Client: The target is the bacterial pre-16S rRNA-processing nuclease YqgF.

Target sequence: MIFIGIDPGVKTGYAVWCTDQKKLVEVKTIGITMAMDLVRYERDMRGDLLVIVEDARKRKYFKGENINAKAQGAGSVKRDCSIWEEFLKSLGIGYVMRAPRNTKTSEQYFKKMTRWTGRTSSHARDAALLVVGMKAQNNLLIKN

Starting minibinder: QELEELEEELEELEEAQDDFIAAFEKFFEKNDESGDDDGDDKEFDKIIEEFQNIQENILEMALRIRRRRQ

Predicted structure:
Amino acid sequence: MIFIGIDPGVKTGYAVWCTDQKKLVEVKTIGITMAMDLVRYERDMRGDLLVIVEDARKRKYFKGENINAKAQGAGSVKRDCSIWEEFLKSLGIGYVMRAPRNTKTSEQYFKKMTRWTGRTSSHARDAALLVVGMKAQNNLLIKN
Amino acid sequence: QELEELEEELEELEEAQDDFIAAFEKFFEKNDESGDDDGDDKEFDKIIEEFQNIQENILEMALRIRRRRQ
């Protein structure tokens, strides 16, 4: 089966992990509409797909932080996350919304972790790390 | 009540993954300076396996939470 990692935004991180090959087969940064087209294409071609979306709406703020300023600065990405969830629900695509990580991975260490050889943006790397190493899941995980 | 416990466990797993990535980068900084390549492949494979195990636990917990909300 494949897992698709999505890092939402105008520049969308898009990554594909193949459980049979045990490797990343796509890691790239693309527009949101192209990412949605590719997800729909993979749904049409496969019956064993799971999409994992980094969901900015699940971010927690630390005590003592300026919550209002941080919340306002994330508004457009939070809207994109809502659109992704609605898109996946409406197409009956199996998905999981996951909280953002606080740690960023450099391209150098990403290549060592994943053995990926192409160039990457931080968006593409964040998407890939949502799905790297996943094992095949049963059909119950594909349905919403 | 039970859903809150599952969400707390998921947060702990996510923090463990963040800590693992940070430790992984420090590990490779030291090994790059040493220039010793013979040990890197086996320790590298072990480190990747540990990351993958954390990923699987996160997915399992996220799916348990989704099923509880349904």
């Amino acid at each position: 089966m494949i897992f698709i990692g999505i890092d939402p935004g105008v520049k969308t991180g898009y990554a594909v992990w193949c459980t049979d090959q045990k490797k990343l087969v796509e890691v790239k940064t693309i527009g949101i509409t192209m990412a949605m087209d590719l997800v729909r294409y993979e749904r049409d071609m496969r019956g064993d797909l799971l999409v994992i979306v980094e969901d900015a709406r699940k971010r927690k703020y630390f005590k003592g932080e300026n919550i209002n300023a941080k919340a306002q600065g994330a508004g457009s990405v939070k809207r994109d996350c809502s659109i992704w969830e609605e898109f996946l629900k409406s197409l009956g695509i199996g998905y999981v919304m996951r909280a953002p990580r606080n740690t960023k991975t450099s391209e150098q260490y990403f290549k060592k972790m994943t053995r990926w050889t192409g160039r990457t943006s931080s968006h593409a790397r964040d998407a890939a790390l949502l799905v790297v190493g996943m094992k095949a899941q049963n059909n119950l995980l594909i349905k919403n | 009540q039970e859903l809150e416990e599952l969400e707390e466990e998921l947060e702990e797993l996510e923090e463990a993954q963040d800590d693992f990535i940070a430790a992984f980068e420090k590990f490779f900084e030291k090994n790059d300076e040493s220039g010793d390549d013979d040990g890197d492949d086996k320790e590298f494979d072990k480190i990747i396996e540990e990351f993958q195990n954390i990923q699987e636990n996160i997915l399992e917990m996220a799916l348990r939470i989704r099923r509880r909300r349904q």

Consultant: Every structure and every effect on binding discussed here is a computed prediction, not a measurement.

Client: What does I21→M/E25→D, in the binder's first helix, do?

Consultant: The pair is predicted to be neutral, so the starting sequence remains the working design. The start cannot be placed reliably on the target, leaving no old contacts to compare. In the variant, M21 rests against the target's M113, while D25 only grazes the target's K104 and Y109.

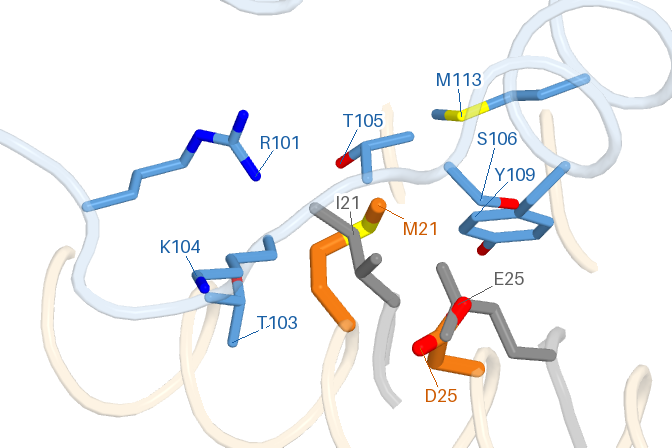
I21→M/E25→D near target K104, Y109 and M113, with old side chains gray, new ones orange and target residues blue. Dashes in these pictures mark polar contacts in a single prediction; the text counts only contacts that most of the models share.

Client: And D18→S, in the same helix?

Consultant: It ranks about the same and is dropped. With either the acid or the small hydroxyl side chain, the binder's placement is uncertain, so there are no contacts to interpret.

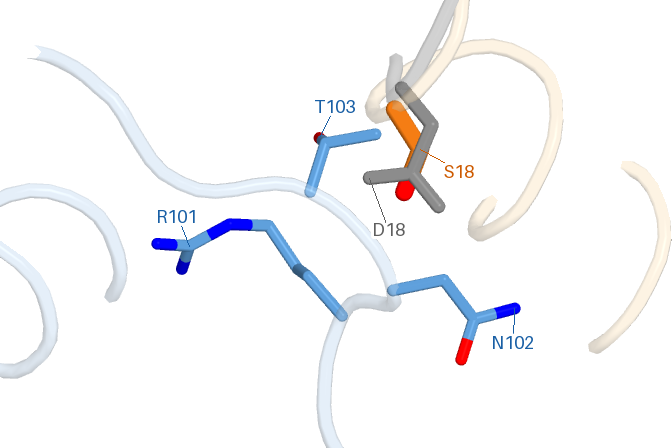
D18→S with target R101, N102 and T103.

Client: What about F44→D/R66→N, in the second helix?

Consultant: The ranking is again essentially unchanged, and neither edit is kept. D44, an acid replacing an aromatic ring, finds no consistent partner. N66 hydrogen-bonds to the backbone of the target's Y95, but that comes with no overall gain.

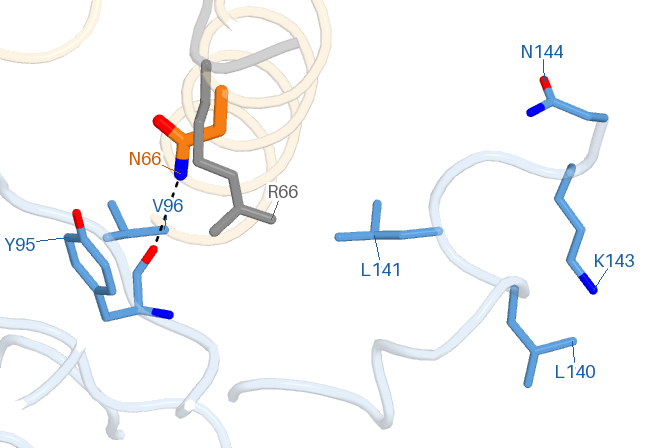
R66→N with target Y95, V96 and K143.

Client: How does E25→Q/Q52→M fare, with one edit in each helix?

Consultant: It is predicted to boost binding and becomes the working design. The binder now has a defined position. Q25 hydrogen-bonds to the backbone of the target's K104 and S106 and lies against T105 and Y109, while M52 meets the target's G133.

Unlike glutamate, glutamine can donate hydrogen bonds as well as accept them, which plausibly suits an exposed loop backbone. Methionine offers a flexible nonpolar surface that can approach a glycine closely. Since the edits arrive together, neither can take the credit alone.

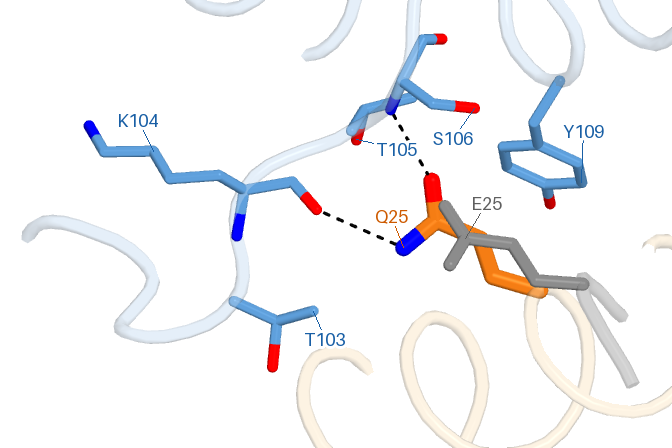
E25→Q with target K104, T105, S106 and Y109.

Client: What happens with F24→A, in the first helix?

Consultant: It is predicted to be neutral, and F24 stays. Alanine still touches the target's Y109, as phenylalanine does, which suggests that the large ring brings little net benefit here.

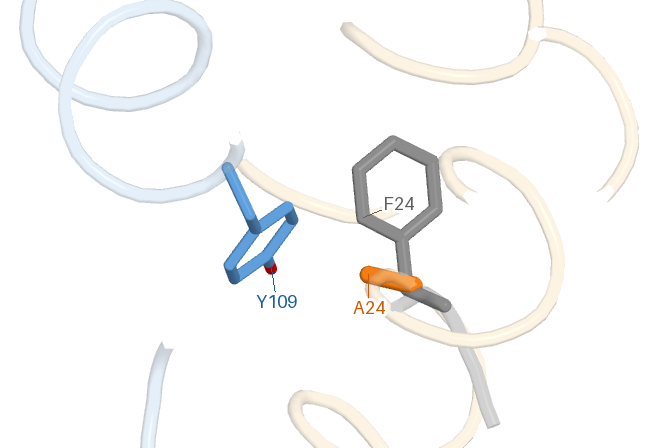
F24→A beside target Y109.

Client: And E14→Q/L63→W, in the first and second helices respectively?

Consultant: This variant ranks lower and is discarded. In the working design, E14 just brushes the target's R98 and A99, and L63 sits against the target's V96. After the edits, the binder has no dependable placement. Tryptophan may be too bulky for the leucine's site, but this pair cannot separate that from the lost charge at position 14.

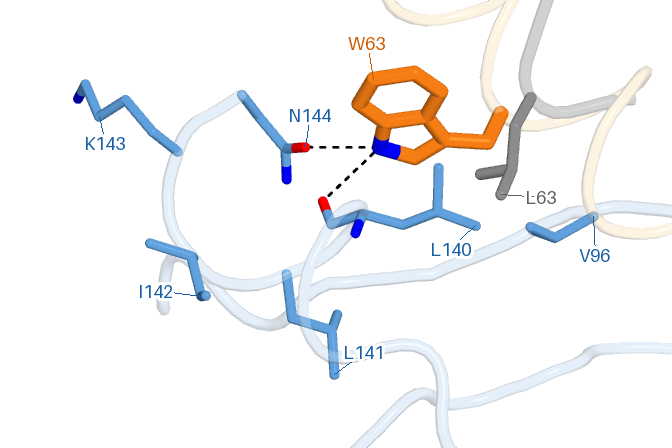
L63→W with target V96, L141 and I142.

Client: What does A22→Q do in the first helix?

Consultant: It ranks level with the working design and is not adopted. Either side chain contacts the target's T103, so the longer amide seems to add little. Elsewhere, the binder's A62 comes against the target's V96, with no evident benefit.

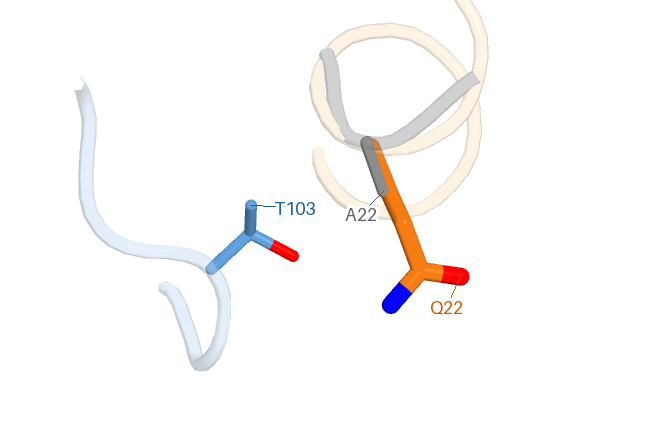
A22→Q beside target T103.

Client: And next door, I21→F?

Consultant: That is predicted to diminish binding, so I21 stays. Isoleucine nestles against the target's T103, whereas with phenylalanine the complex is no longer reliably defined. Both are hydrophobic, so shape is the likelier issue. The rigid ring may fit poorly where flexible methionine, in the earlier paired variant, can still find a contact.

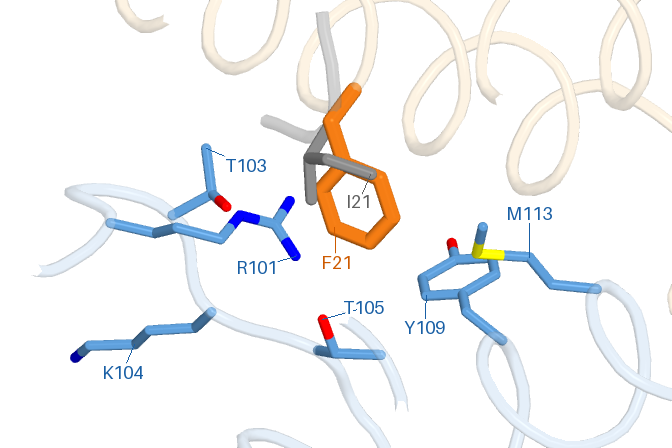
I21→F with target T103, Y109 and M113.

Client: What about D32→F, farther along that helix?

Consultant: The predicted effect is neutral, and the edit is left out. Acid and ring alike only skim the target's Q108. The position appears peripheral, with little for an added hydrophobic group to cover.

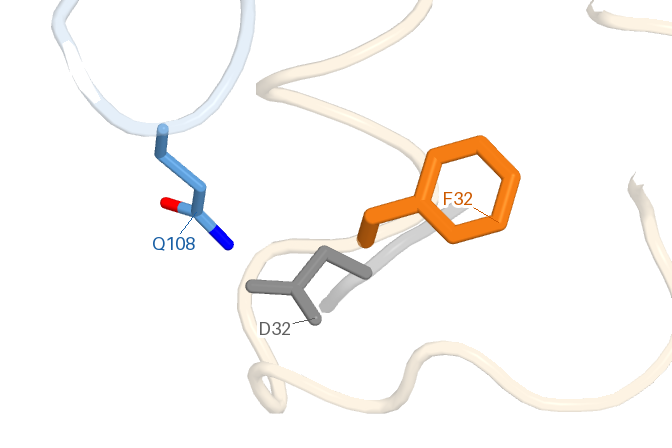
D32→F beside target Q108.

Client: How does I21→P come out?

Consultant: It is predicted to be deleterious and is rejected. Isoleucine's contact with the target's T103 gives way to an uncertain placement of the whole binder. Proline lacks the backbone amide hydrogen that a helix uses, so it may distort the stretch that also presents the binder's Q25.

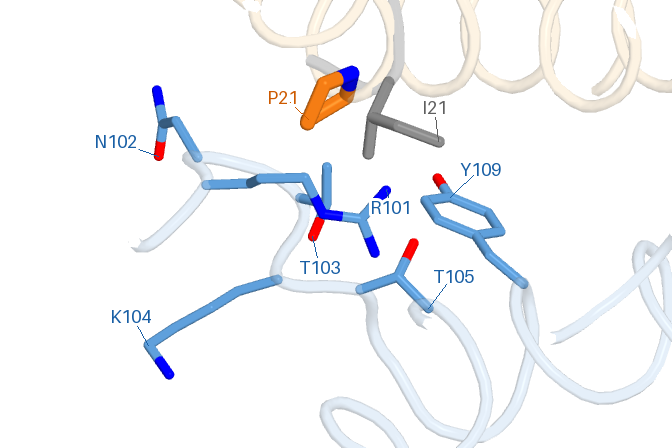
I21→P with target T103, K104, T105 and Y109.

Client: And Q55→N, in the second helix?

Consultant: It ranks about the same, so Q55 is retained. Glutamine hydrogen-bonds to the target's R98 and to the backbone of L129 and V132, and leans on M134. The shorter asparagine preserves all of this and adds a bond to the target's L130 backbone.

Elsewhere, binder M52 and L59 gain contacts with target V132 and V96 respectively, while binder F44 loses target M113 and binder R66 loses its bond to the target's K143 backbone. Either amide seems to serve, and the surrounding changes may cancel out.

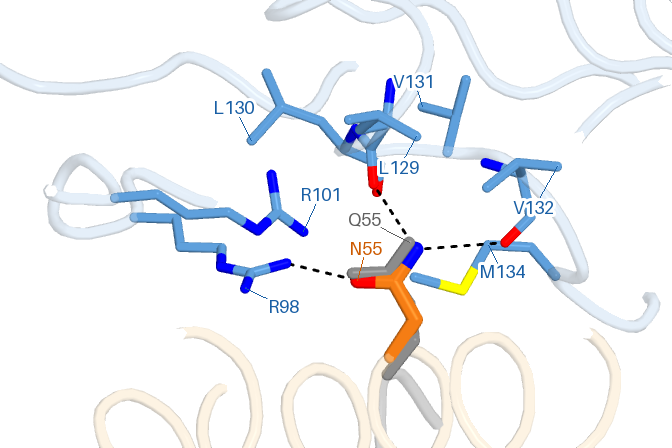
Q55→N with target R98, L129, L130, V132 and M134.

Client: What does F24→I give?

Consultant: No appreciable change in rank, and the working design stands. Isoleucine scarcely reaches the target's Y109, and the backbone of binder D18 loses a hydrogen bond to the target's T103. As with alanine, the ring's contact with Y109 looks dispensable.

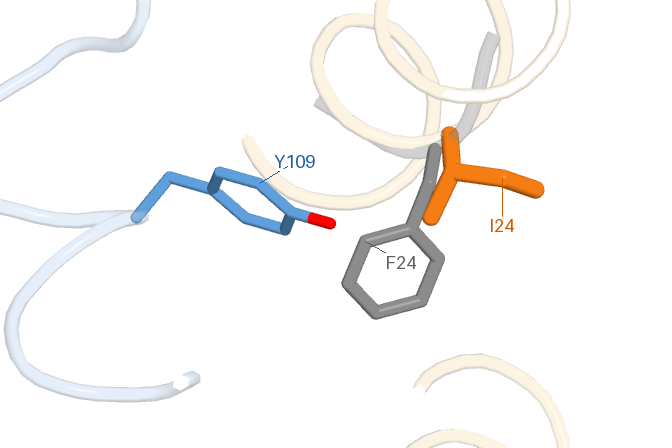
F24→I beside target Y109.

Client: What about E56→V, in the second helix?

Consultant: It is predicted to be beneficial and joins the working design. Glutamate lies along the target's M134 and K135, hydrogen-bonding to the K135 backbone and to Q137. Valine gives up those bonds but still touches M134 and K135, and binder D32 gains a hydrogen bond to the target's Q108.

A compact nonpolar group may suit the surface of M134 better. A carboxylate pays to shed water at an interface, and its hydrogen bonds do not always repay that cost.

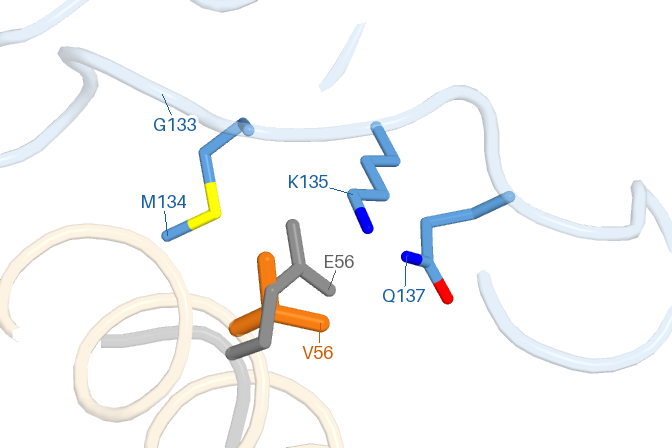
E56→V with target M134, K135 and Q137.

Client: And L63→W on its own?

Consultant: It ranks lower than the working design, so leucine remains. Tryptophan contacts the target's L141 in place of V96. Along the helix, binder V56 loses target K135, binder L59 trades target F3 for I52, and binder Q55 exchanges a bond to the target's V132 backbone for one to L130. The large ring probably shifts how the helix sits. This also shows that the edit can be unfavorable without E14→Q.

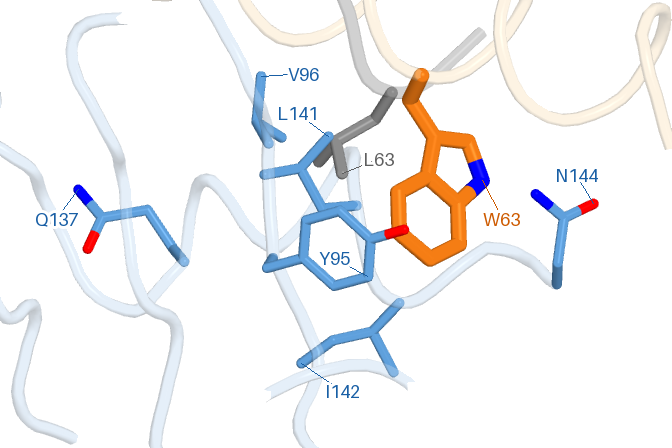
L63→W with target Y95, V96, L141 and I142.

Client: How does F24→N fare?

Consultant: It ranks far higher and is carried into the working design. Asparagine makes only glancing contact with the target's Y109, where phenylalanine lies against it. The gains are elsewhere: binder I21 reaches target M113, binder I48 reaches target V132, and binder F51 reaches target R101. Meanwhile, the backbone of binder D18 loses its bond to target T103, and binder Q55 loses its bonds to the target's L129 and V132 backbone.

Removing the ring cannot be the whole explanation, because alanine and isoleucine are neutral, although those variants lack E56→V. A small polar residue may let both helices settle differently, but the local contacts do not explain so large a gain.

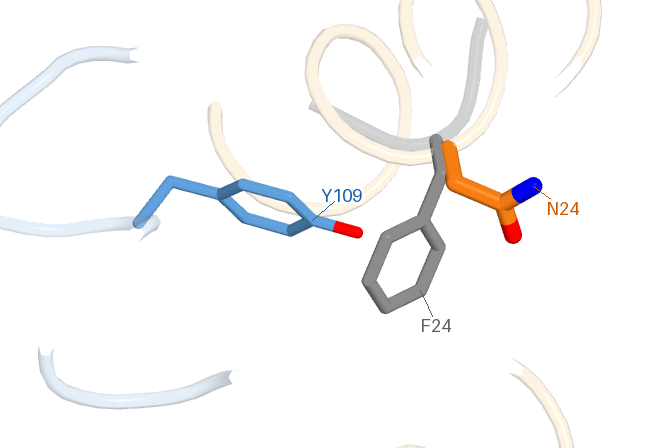
F24→N beside target Y109.

Client: What does L59→D do in the second helix?

Consultant: It is predicted to diminish binding sharply and is not kept. Leucine fills a largely nonpolar patch formed by the target's I52, V96, R98 and I142. Aspartate instead makes a salt bridge with R98 and touches the target's M134. The binder's I48, F51 and V56 also lose their respective contacts with target V132, R101 and N138.

New polar links do appear, from binder Q25 to target S106, binder D41 to target K112, and binder Q55 to the target's L129 backbone. They apparently cannot make up for the lost packing and for a charge beside a hydrophobic patch.

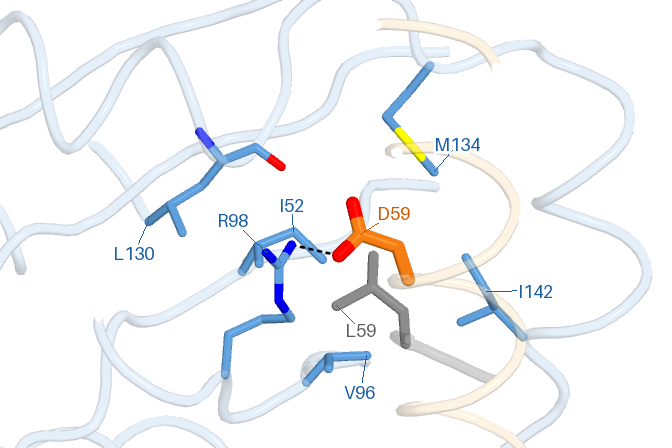
L59→D with target I52, V96, R98, M134 and I142.

Client: Which design is best overall?

Consultant: The working design carrying F24→N/E25→Q/Q52→M/E56→V. It ranks far higher than the start, and its interface is predicted with confidence.

Final sequence: QELEELEEELEELEEAQDDFIAANQKFFEKNDESGDDDGDDKEFDKIIEEFMNIQVNILEMALRIRRRRQ

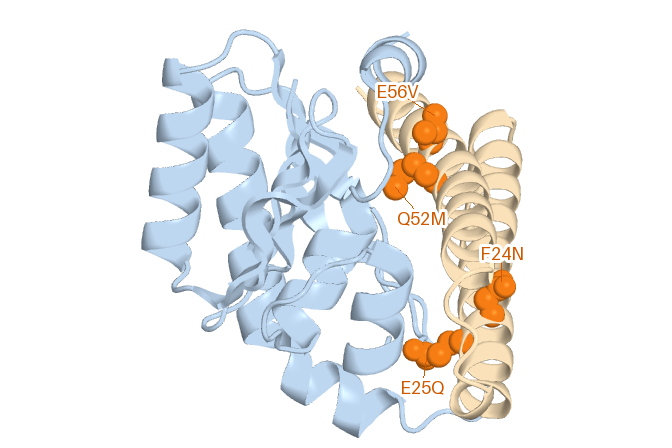
The whole final complex, with the target pale blue, the binder pale orange and the side chains that differ from the start as orange spheres.

Client: So what does this target want from a binder?

Consultant: The predictions favor a mostly nonpolar face on the second helix. The binder's leucines at 59 and 63 cover the target's V96 and I142, its M52 and V56 flank the target's M134, and its F44, I48 and F51 gather around the target's M113. On the first helix, they favor isoleucine at 21, against target T103, Y109 and M113, and asparagine at 24, although it hardly contacts the target. Glutamine at 25, bonding to the target's K104 and S106 backbone, is favored together with M52.

Polar contacts surround this core in the model. Binder Q17 and Q55 engage target R98, with either amide tolerated at 55, and binder D18 bonds to target N102 and T103. Binder D37 and D45 pair with target K112 and R115, while binder R66 and R67 reach target Y95 and K143. Many of these positions are never varied alone, so their importance is inferred from the structure.

The predictions argue against a phenyl ring or proline at 21, tryptophan at 63 and, most strongly, aspartate at 59, even though it gains a salt bridge.